# Tuning a minibinder against BEN domain-containing protein 5-like

The starting design is a 94-residue minibinder that rests its second and third helices against a helical face of the target, BEN domain-containing protein 5-like from Clupeocephala (possibly a single domain of it). All structures and outcomes here are computed predictions, unverified by experiment.

Target sequence: MEKKDGKIHIGTDIWLREEVWRKIDSTTKDSLFVKELAVAIWGTAELMGRSVSGKDCPSKTTEAKPPLTPCKLGTVKECFRGWLIKQNMEKTEREKREKLSGYLISQKIQDLLKKGKKQLK

Starting design: SSEAYALAFLEAFLDAIEEVVEQYEDEDEDYYNHFQDAKNLFYDVVEDGDLDFAFEIIDLMYEGISSKYEDYEDDMDYLKKMYRKFKKVRRKYQ

Here is the predicted structure of the unmutated complex.
């Protein structure tokens, strides 16, 4: 991974502070890796304003939230794959675990929205 | 067998979780659609015989809905009881 000015290039045009990446990369749980990486890439405010796929609600008006940026989502998936490989995970198993990325990010978005509501009290 | 019992329980717990998610689908269709992806993965994992990963997926699902629907006490009371049994079943299997 390329390093420059205290930052690490993690994909596309995305650079994280080295200490942020090191903390994420050192985690031992799939779910925590994906969720914390999403926060590092988008930030809490942007995540709270988006949905993962941006699907319309067929039983409601057309007020769907905009989707996560496809290239940033791709960067999460590539970093997660690399992390799973470092765990010496067999290819078939890591490919299955990669399919959880959208679900895990959706869970993180819901957790952030829940925390935001509690803070309004 | 212990595997057959564990699988039957996991499918019952998944069904109970999905019932809550479906009840509130209109509130968050994006979450519902990603939940369906996790459910499809669960059945793929079971078909491959990887019950350890199947337990992990169900644990992730419960973690998500317990946070998302924390204030929906009526819906969550039954699932909390199932989660206590889930932990026992997982220990016996492993």
């Amino acid at each position: 991974m390329e390093k420059k000015d205290g930052k690490i290039h993690i994909g596309t045009d995305i650079w994280l502070r080295e200490e942020v990446w090191r903390k994420i990369d050192s985690t031992t749980k799939d779910s925590l890796f994906v969720k914390e990486l999403a926060v590092a890439i988008w930030g809490t405010a942007e995540l709270m304003g988006r949905s993962v796929s941006g699907k319309d609600c067929p039983s409601k008006t057309t007020e769907a939230k905009p989707p996560l940026t496809p290239c940033k989502l791709g960067t999460v998936k590539e970093c997660f794959r690399g992390w799973l490989i470092k765990q010496n995970m067999e290819k078939t198993e890591r490919e299955k675990r990669e399919k959880l990325s959208g679900y895990l990010i959706s869970q993180k978005i819901q957790d952030l929205l829940k925390k935001g509501k509690k803070q309004l009290k | 067998s212990s595997e057959a019992y564990a699988l039957a329980f996991l499918e019952a717990f998944l069904d109970a979780i999905e019932e809550v998610v479906e009840q509130y689908e209109d509130e968050d269709e994006d979450y519902y659609n990603h939940f369906q992806d996790a459910k499809n993965l669960f059945y793929d994992v079971v078909e491959d015989g990887d019950l350890d990963f199947a337990f992990e997926i169900i644990d992730l699902m419960y973690e998500g809905i317990s946070s998302k629907y924390e204030d929906y006490e009526d819906d969550m009371d039954y699932l909390k009881k199932m989660y206590r049994k889930f932990k026992k079943v997982r220990r016996k299997y492993q």

Binder Y31, H34, F35 and A38 gather around target Y103, while binder L41, F53 and L60 cover target L100. Binder D30 hydrogen-bonds to the backbone of a target loop, and acidic binder residues pair with target K96, R97, K114 and K118.

Each candidate adds mutations to the working design, meaning the best binder so far, and is compared with it. Mutations carry forward only where stated.

## 1. E29→D and A38→D

Binder E29 rests on target C57, and A38, also in helix 2, on target Y103. The predicted effect of the two aspartates on target engagement is a large reduction. No reliable pose emerges. Burying a charge against the tyrosine ring is a plausible cause, though the shorter side chain at 29 may contribute.

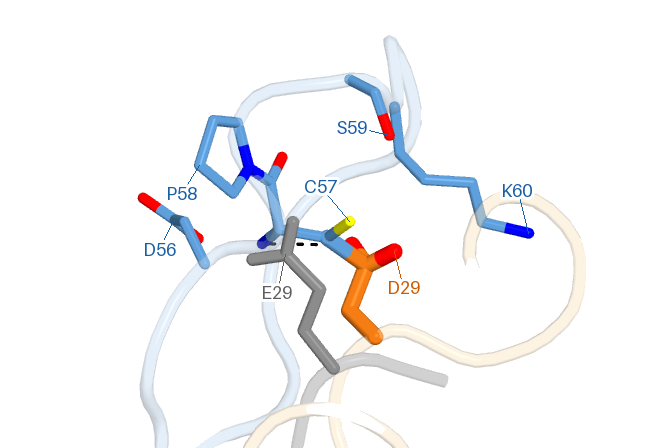
E29→D near target D56, C57 and P58, with the old side chain gray, the new one orange and target residues blue. Each close-up shows one of several predicted models, with close polar atoms joined by dashes; a bond that most other predictions lack is treated as absent in the text.

## 2. D28→Y and D71→Y

Both positions lie in binder loops: D28 hydrogen-bonds to target Q110, and D71 forms a salt bridge with target K114. Should the binder carry both tyrosines, its affinity is expected to hold about steady.

Y28 lies against target Q110 and Y71 against target K114 and K118, while binder K68 loses its hydrogen bond to Q110. Added packing may roughly repay the lost polar bonds. The working design stays as it is.

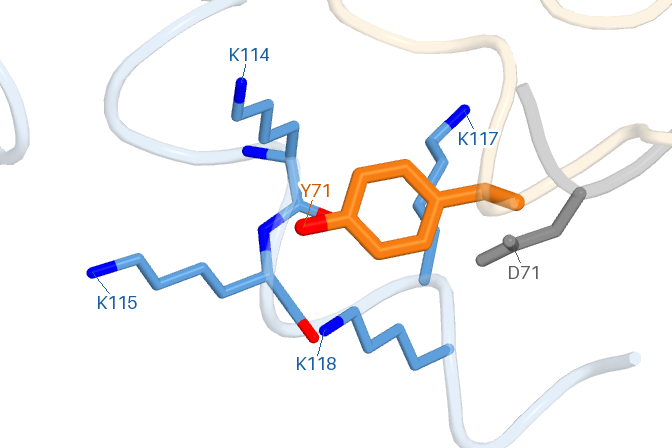
D71→Y beside target K114 and K118.

## 3. E29→Y and F53→Q

Binder E29 touches target C57, and F53 in helix 3 covers target K96, R97 and L100. This mutant is classed as affinity-reducing in the prediction.

Y29 spreads over target D56, C57 and P58, and Q53 hydrogen-bonds to target R97. Binder D28 and E56 lose their bonds to target Q110 and R97, respectively. Those losses, with less nonpolar surface at 53, probably outweigh the gains.

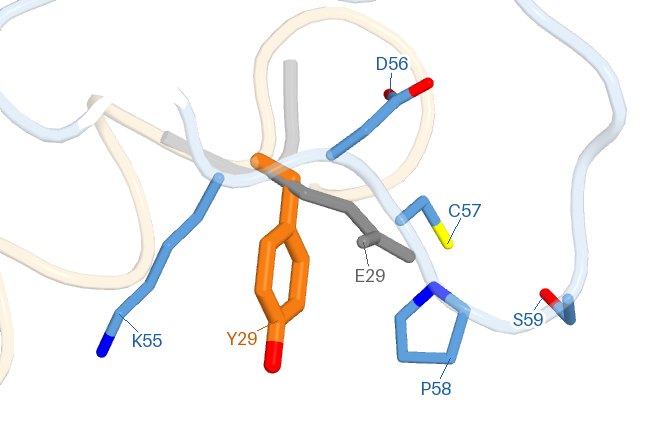
E29→Y alongside target D56, C57 and P58.

## 4. F35→Y and E56→D

Binder F35 leans on target Y103, while E56 pairs with target R97 but sits near the like-charged target D30. With these mutations, modelled engagement falls below that of the working design.

The shorter acid keeps its salt bridge and escapes the repulsion, but Y35 only grazes target Y103. Looser packing there is the likelier cost, although neither change is tested alone.

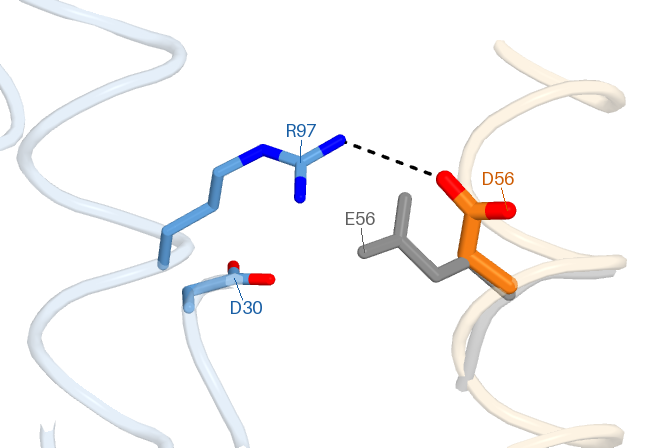
E56→D with target D30 and R97.

## 5. F53→L and E70→Q

Binder F53 contacts target K96, R97 and L100, and loop residue E70 lies on target K114 and pairs with K118. Should the binder take both mutations, its predicted affinity drops steeply. The complex cannot be placed with confidence. One change shrinks a hydrophobic side chain and the other removes a paired charge, so either or both could be responsible.

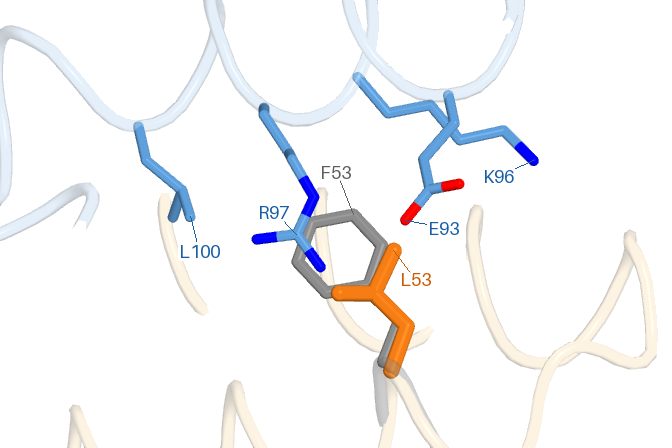
F53→L laid onto the earlier design's pose, near target K96, R97 and L100.

## 6. D26→E and Y31→R

Binder D26, in helix 1, only brushes target C57 and K60, whereas Y31 sits against target Y103 and Q110. The computed classification is affinity-reducing.

E26 finds no lasting partner, and R31 keeps only target Q110. Giving up the ring's contact with Y103, and adding positive charge near a lysine-rich surface, may account for the decline.

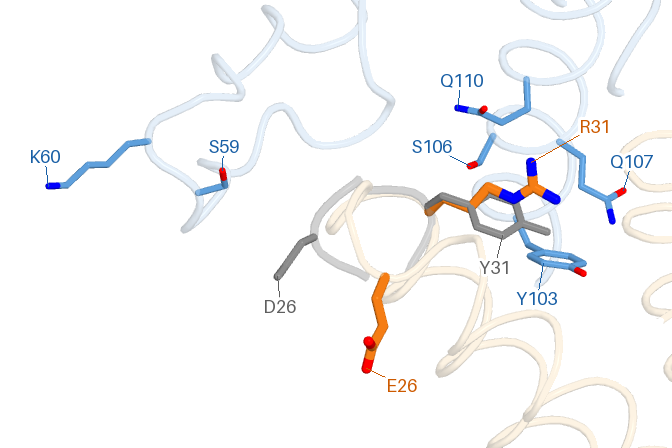
Y31→R and D26→E with target K60, Y103 and Q110.

## 7. L41→I and D71→N

Binder L41 in helix 2 meets target K96 and L100, and D71 pairs with target K114. The predicted effect on engagement is a sharp loss. There is no dependable pose to inspect. Asparagine cannot form the salt bridge and isoleucine reshapes the packing surface, but their contributions cannot be separated.

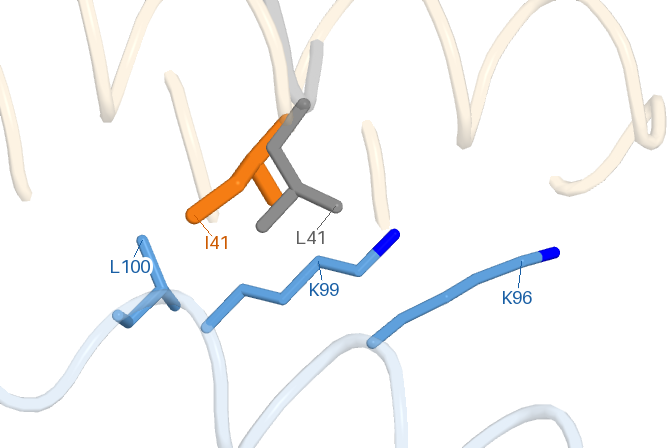
L41→I overlaid on the earlier design's pose, with target K96, K99 and L100.

## 8. D30→E and D48→Y

Binder D30 touches target S51 and hydrogen-bonds to the backbone of V52 and S53, while binder D48 pairs with target K96. With both replaced, affinity is expected to fall a long way. No convincing complex forms. Backbone hydrogen bonds demand precise geometry, so glutamate may overreach, and tyrosine lacks the charge that suits the lysine.

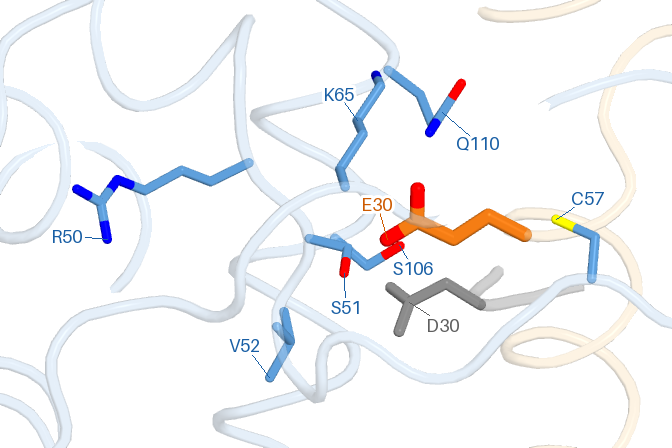
Binder D30→E near target S51 and V52.

## 9. A38→H and V45→T

In binder helix 2, A38 lies against target Y103 and V45 just reaches target K96. The mutant is predicted to be strongly affinity-reducing. Its placement is uncertain. Histidine may be too bulky or polar for the alanine's space, though threonine at 45 could also matter.

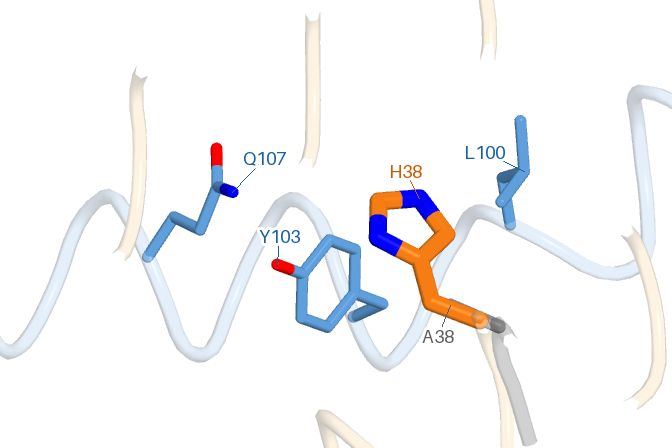
A38→H laid onto the earlier design's pose, beside target L100, Y103 and Q107.

## 10. H34→Q and D44→E

Binder H34 nestles among target V52, G102, Y103 and S106, while D44 hardly reaches target K99. Predicted engagement improves, and this candidate becomes the working design.

Q34 keeps the same neighbours. E44, longer by one methylene, now lies on target K96 and forms a salt bridge with K99. That extra reach is a likely explanation, but glutamine may share the credit.

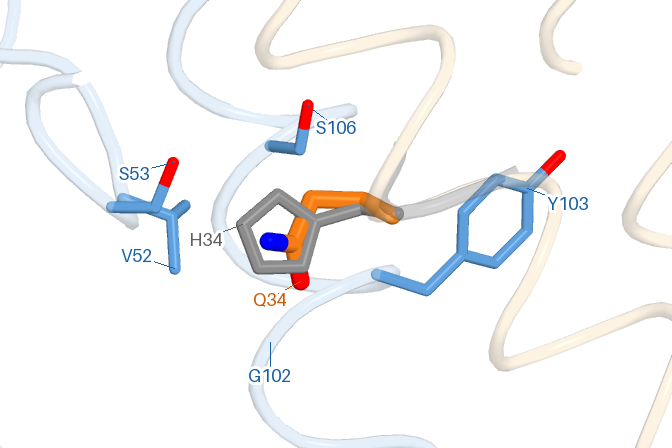
H34→Q among target V52, G102, Y103 and S106.

## 11. F35→P and F53→W

Binder F35 contacts target Y103, and F53 now covers target R97 and L100. Should the binder carry proline and tryptophan here, its modelled affinity falls heavily. No pose is trustworthy. Proline lacks the backbone hydrogen-bond donor that a helix needs and probably disrupts helix 2, while tryptophan may crowd its site.

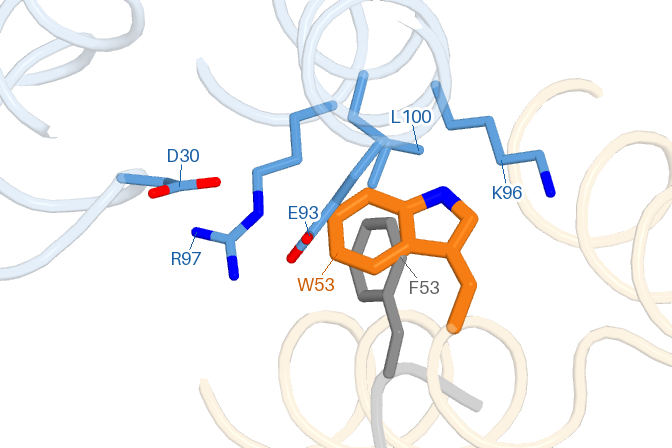
F53→W near target K96, R97 and L100.

## 12. L41→F and G64→S

Binder L41 fits among target K96, K99 and L100, and G64 in helix 3 skims target Q107. The prediction classes this pair as severely affinity-reducing. Both mutations add bulk, so crowding is possible, but there is no reliable structure to confirm it.

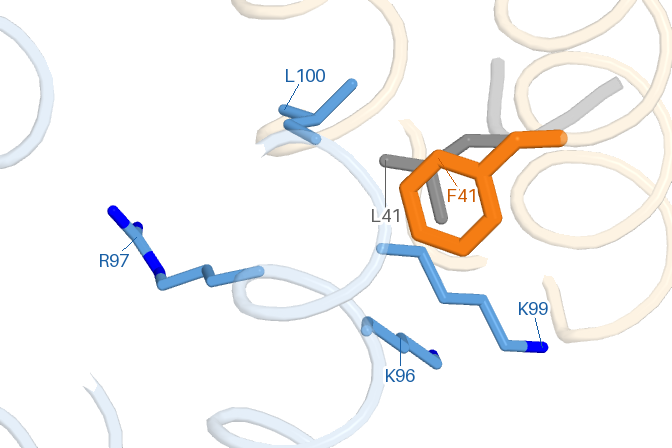
L41→F beside target K96, K99 and L100.

## 13. F53→H and K68→R

Binder F53 lies over target R97 and L100, and loop residue K68 touches and hydrogen-bonds to target Q110. Computed engagement is greatly reduced by the two mutations.

R68 preserves the lysine's contacts. H53 leaves target L100, hydrogen-bonds to E93 and rests against E93, K96 and R97. Together with the glutamine in candidate 3, this suggests that position 53 prefers a nonpolar side chain even when a hydrogen bond is available.

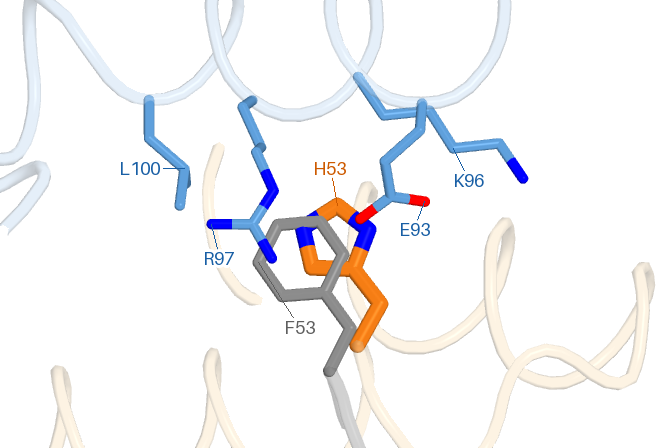
F53→H with target E93, K96, R97 and L100.

## 14. D28→S and F53→L

Binder D28 now only grazes target Q110, and F53 still covers target R97 and L100. Should the binder carry serine and leucine, its affinity is predicted to rise. Both join the working design.

S28 hydrogen-bonds to target Q110, and nearby binder Y31 gains contact with target S106 and Q107. L53 settles against target E93, K96 and R97, although binder E56 loses its salt bridge to R97. A closer fit around 28 and 31 may drive the gain. Since leucine is tolerated here, the loss in candidate 5 probably reflects E70→Q or the different background.

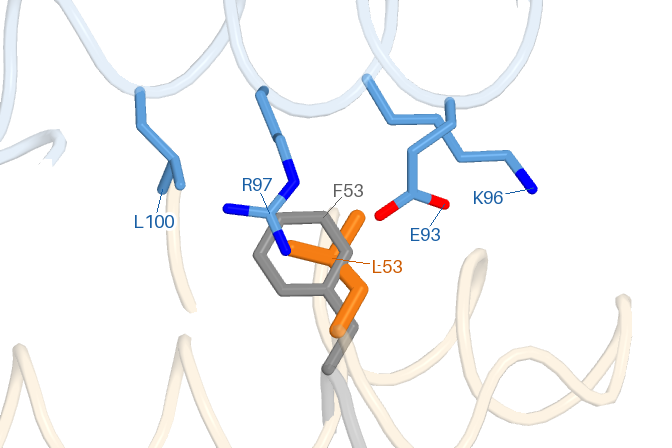
F53→L beside target E93, K96 and R97.

## 15. D48→E and M61→N

Binder D48 pairs with target K96, and M61 in helix 3 presses on target Y103. This mutant is modelled as strongly affinity-reducing.

E48 keeps the salt bridge, binder D50 gains one to the same lysine, and N61 both touches and hydrogen-bonds to target Y103. However, binder Q34 loses target G102, and binder S67 loses its hydrogen bond to target D111. The contacts hardly explain so large a drop; a short amide may be a poor substitute for nonpolar methionine beside the ring.

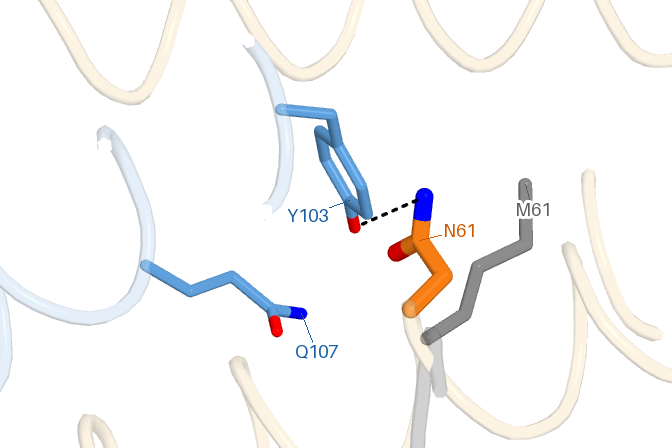
M61→N near target Y103 and Q107.

## 16. A38→Y and L41→V

Binder A38 faces target Y103, and L41 touches target K96, K99 and L100. The expected effect on engagement is a large decrease. No well-defined pose remains. Aspartate, histidine and tyrosine at 38 all accompany steep losses, which suggests that there is little room there, though each comes with a second mutation.

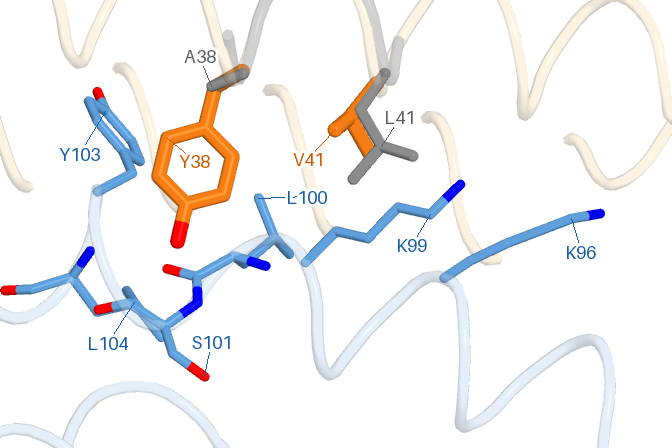
L41→V and A38→Y superimposed on the earlier design's pose, with target K96, K99, L100 and Y103.

## 17. L53→V and K68→E

Binder L53 meets target E93, K96 and R97, and K68 hydrogen-bonds to target Q110. If both mutations are made, predicted affinity stays about level, and the working design is unchanged.

V53 retains only target E93, E68 merely brushes target Q110, D111 and K114, and binder S67 loses its bond to D111. Meanwhile, target K96 gains packing from binder V45 and D48 and a salt bridge from binder D50, which may compensate.

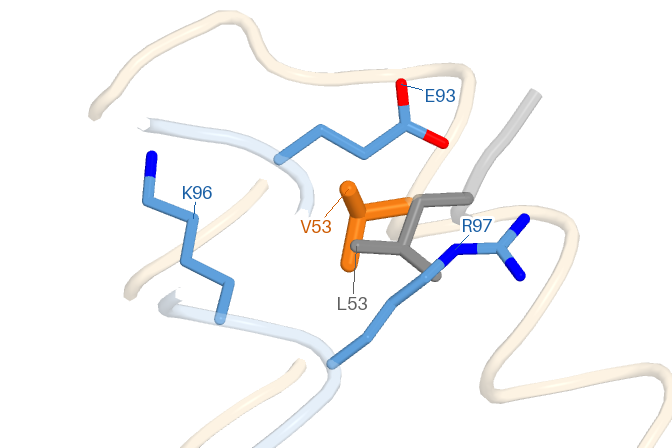
L53→V with target E93, K96 and R97.

## 18. D30→Q and Y31→H

Binder D30 rests on target S51 and V52 and hydrogen-bonds to V52 and S53. Binder Y31 lies along target S106, Q107 and Q110. The pair is predicted to be affinity-reducing.

Q30 still touches target S51 but bonds to the K55 backbone instead. H31 keeps the tyrosine's neighbours, adds target Y103 and hydrogen-bonds to S106. Binder S28 and S67 lose their bonds to target Q110 and D111. As with glutamate in candidate 8, a longer residue at 30 may fit the target loop poorly.

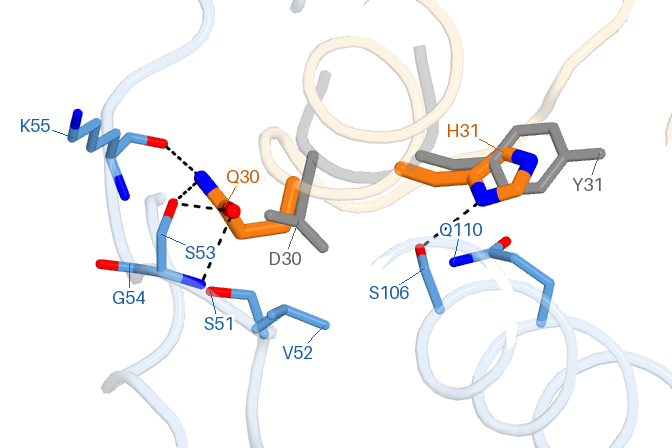
Binder D30→Q and Y31→H with target S51, V52, S53, K55, S106 and Q110.

## 19. L41→V and K68→R

Binder L41 sits among target K96, K99 and L100, and K68 bonds to target Q110. Modelled engagement improves over the working design, and both mutations are kept.

V41 retains the leucine's partners, while target K96 gains a salt bridge from binder E44 and packing from binder V45. The smaller residue may let helix 2 settle closer, and its tolerance here points to A38→Y as the problem in candidate 16. The contacts show no benefit from R68, which leaves target Q110 and approaches the like-charged K114. Binder E56 also nears target D30 again.

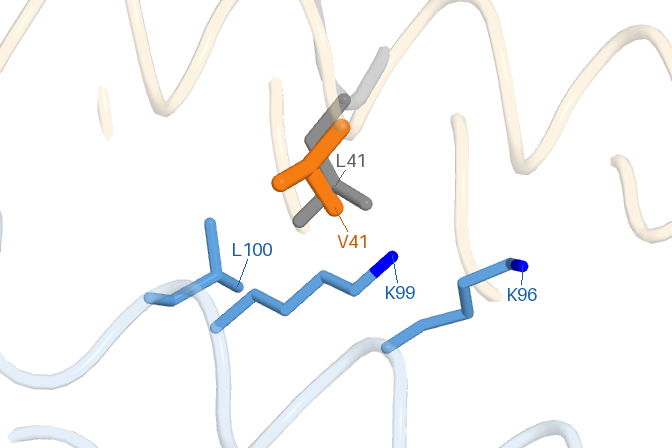
L41→V among target K96, K99 and L100.

## The final design

Candidate 19 is the best overall and is predicted to bind far better than the start. It carries D28→S, H34→Q, L41→V, D44→E, F53→L and K68→R.

Final sequence: SSEAYALAFLEAFLDAIEEVVEQYEDESEDYYNQFQDAKNVFYEVVEDGDLDLAFEIIDLMYEGISSRYEDYEDDMDYLKKMYRKFKKVRRKYQ

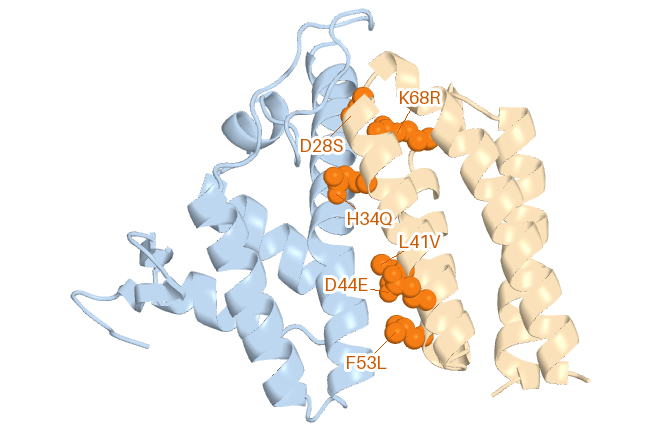
The whole final complex, with the target pale blue, the binder pale orange and side chains that differ from the start as orange spheres.

## What this target wants from a binder

Because mutations come in pairs, preferences at single positions are inferences. The predictions favor a closely fitted nonpolar centre: binder F35, a small A38 and M61 around target Y103, with binder V41, I57 and L60 over target L100 and L104. Position 53 suits a nonpolar residue such as leucine, with valine apparently tolerated.

Around that centre, they favor acids that reach the target's lysines: binder E44 and D48 for K96, E44 for K99 too, and binder E70 and D71 for K118 and K114. Tyrosine appears to be an acceptable alternative at 71. Near the start of helix 2, they favor a short aspartate at 30 for the target loop's backbone, serine at 28 for target Q110, and Y31 and Q34 against target S106.

The predictions argue against bulk or charge at binder position 38, tyrosine or proline at 35, longer side chains at 30, arginine at 31, and polar residues at 53 or 61. Isoleucine or phenylalanine at 41 and neutral amides at 70 or 71 are also suspect, though the evidence against each is shared with a partner mutation.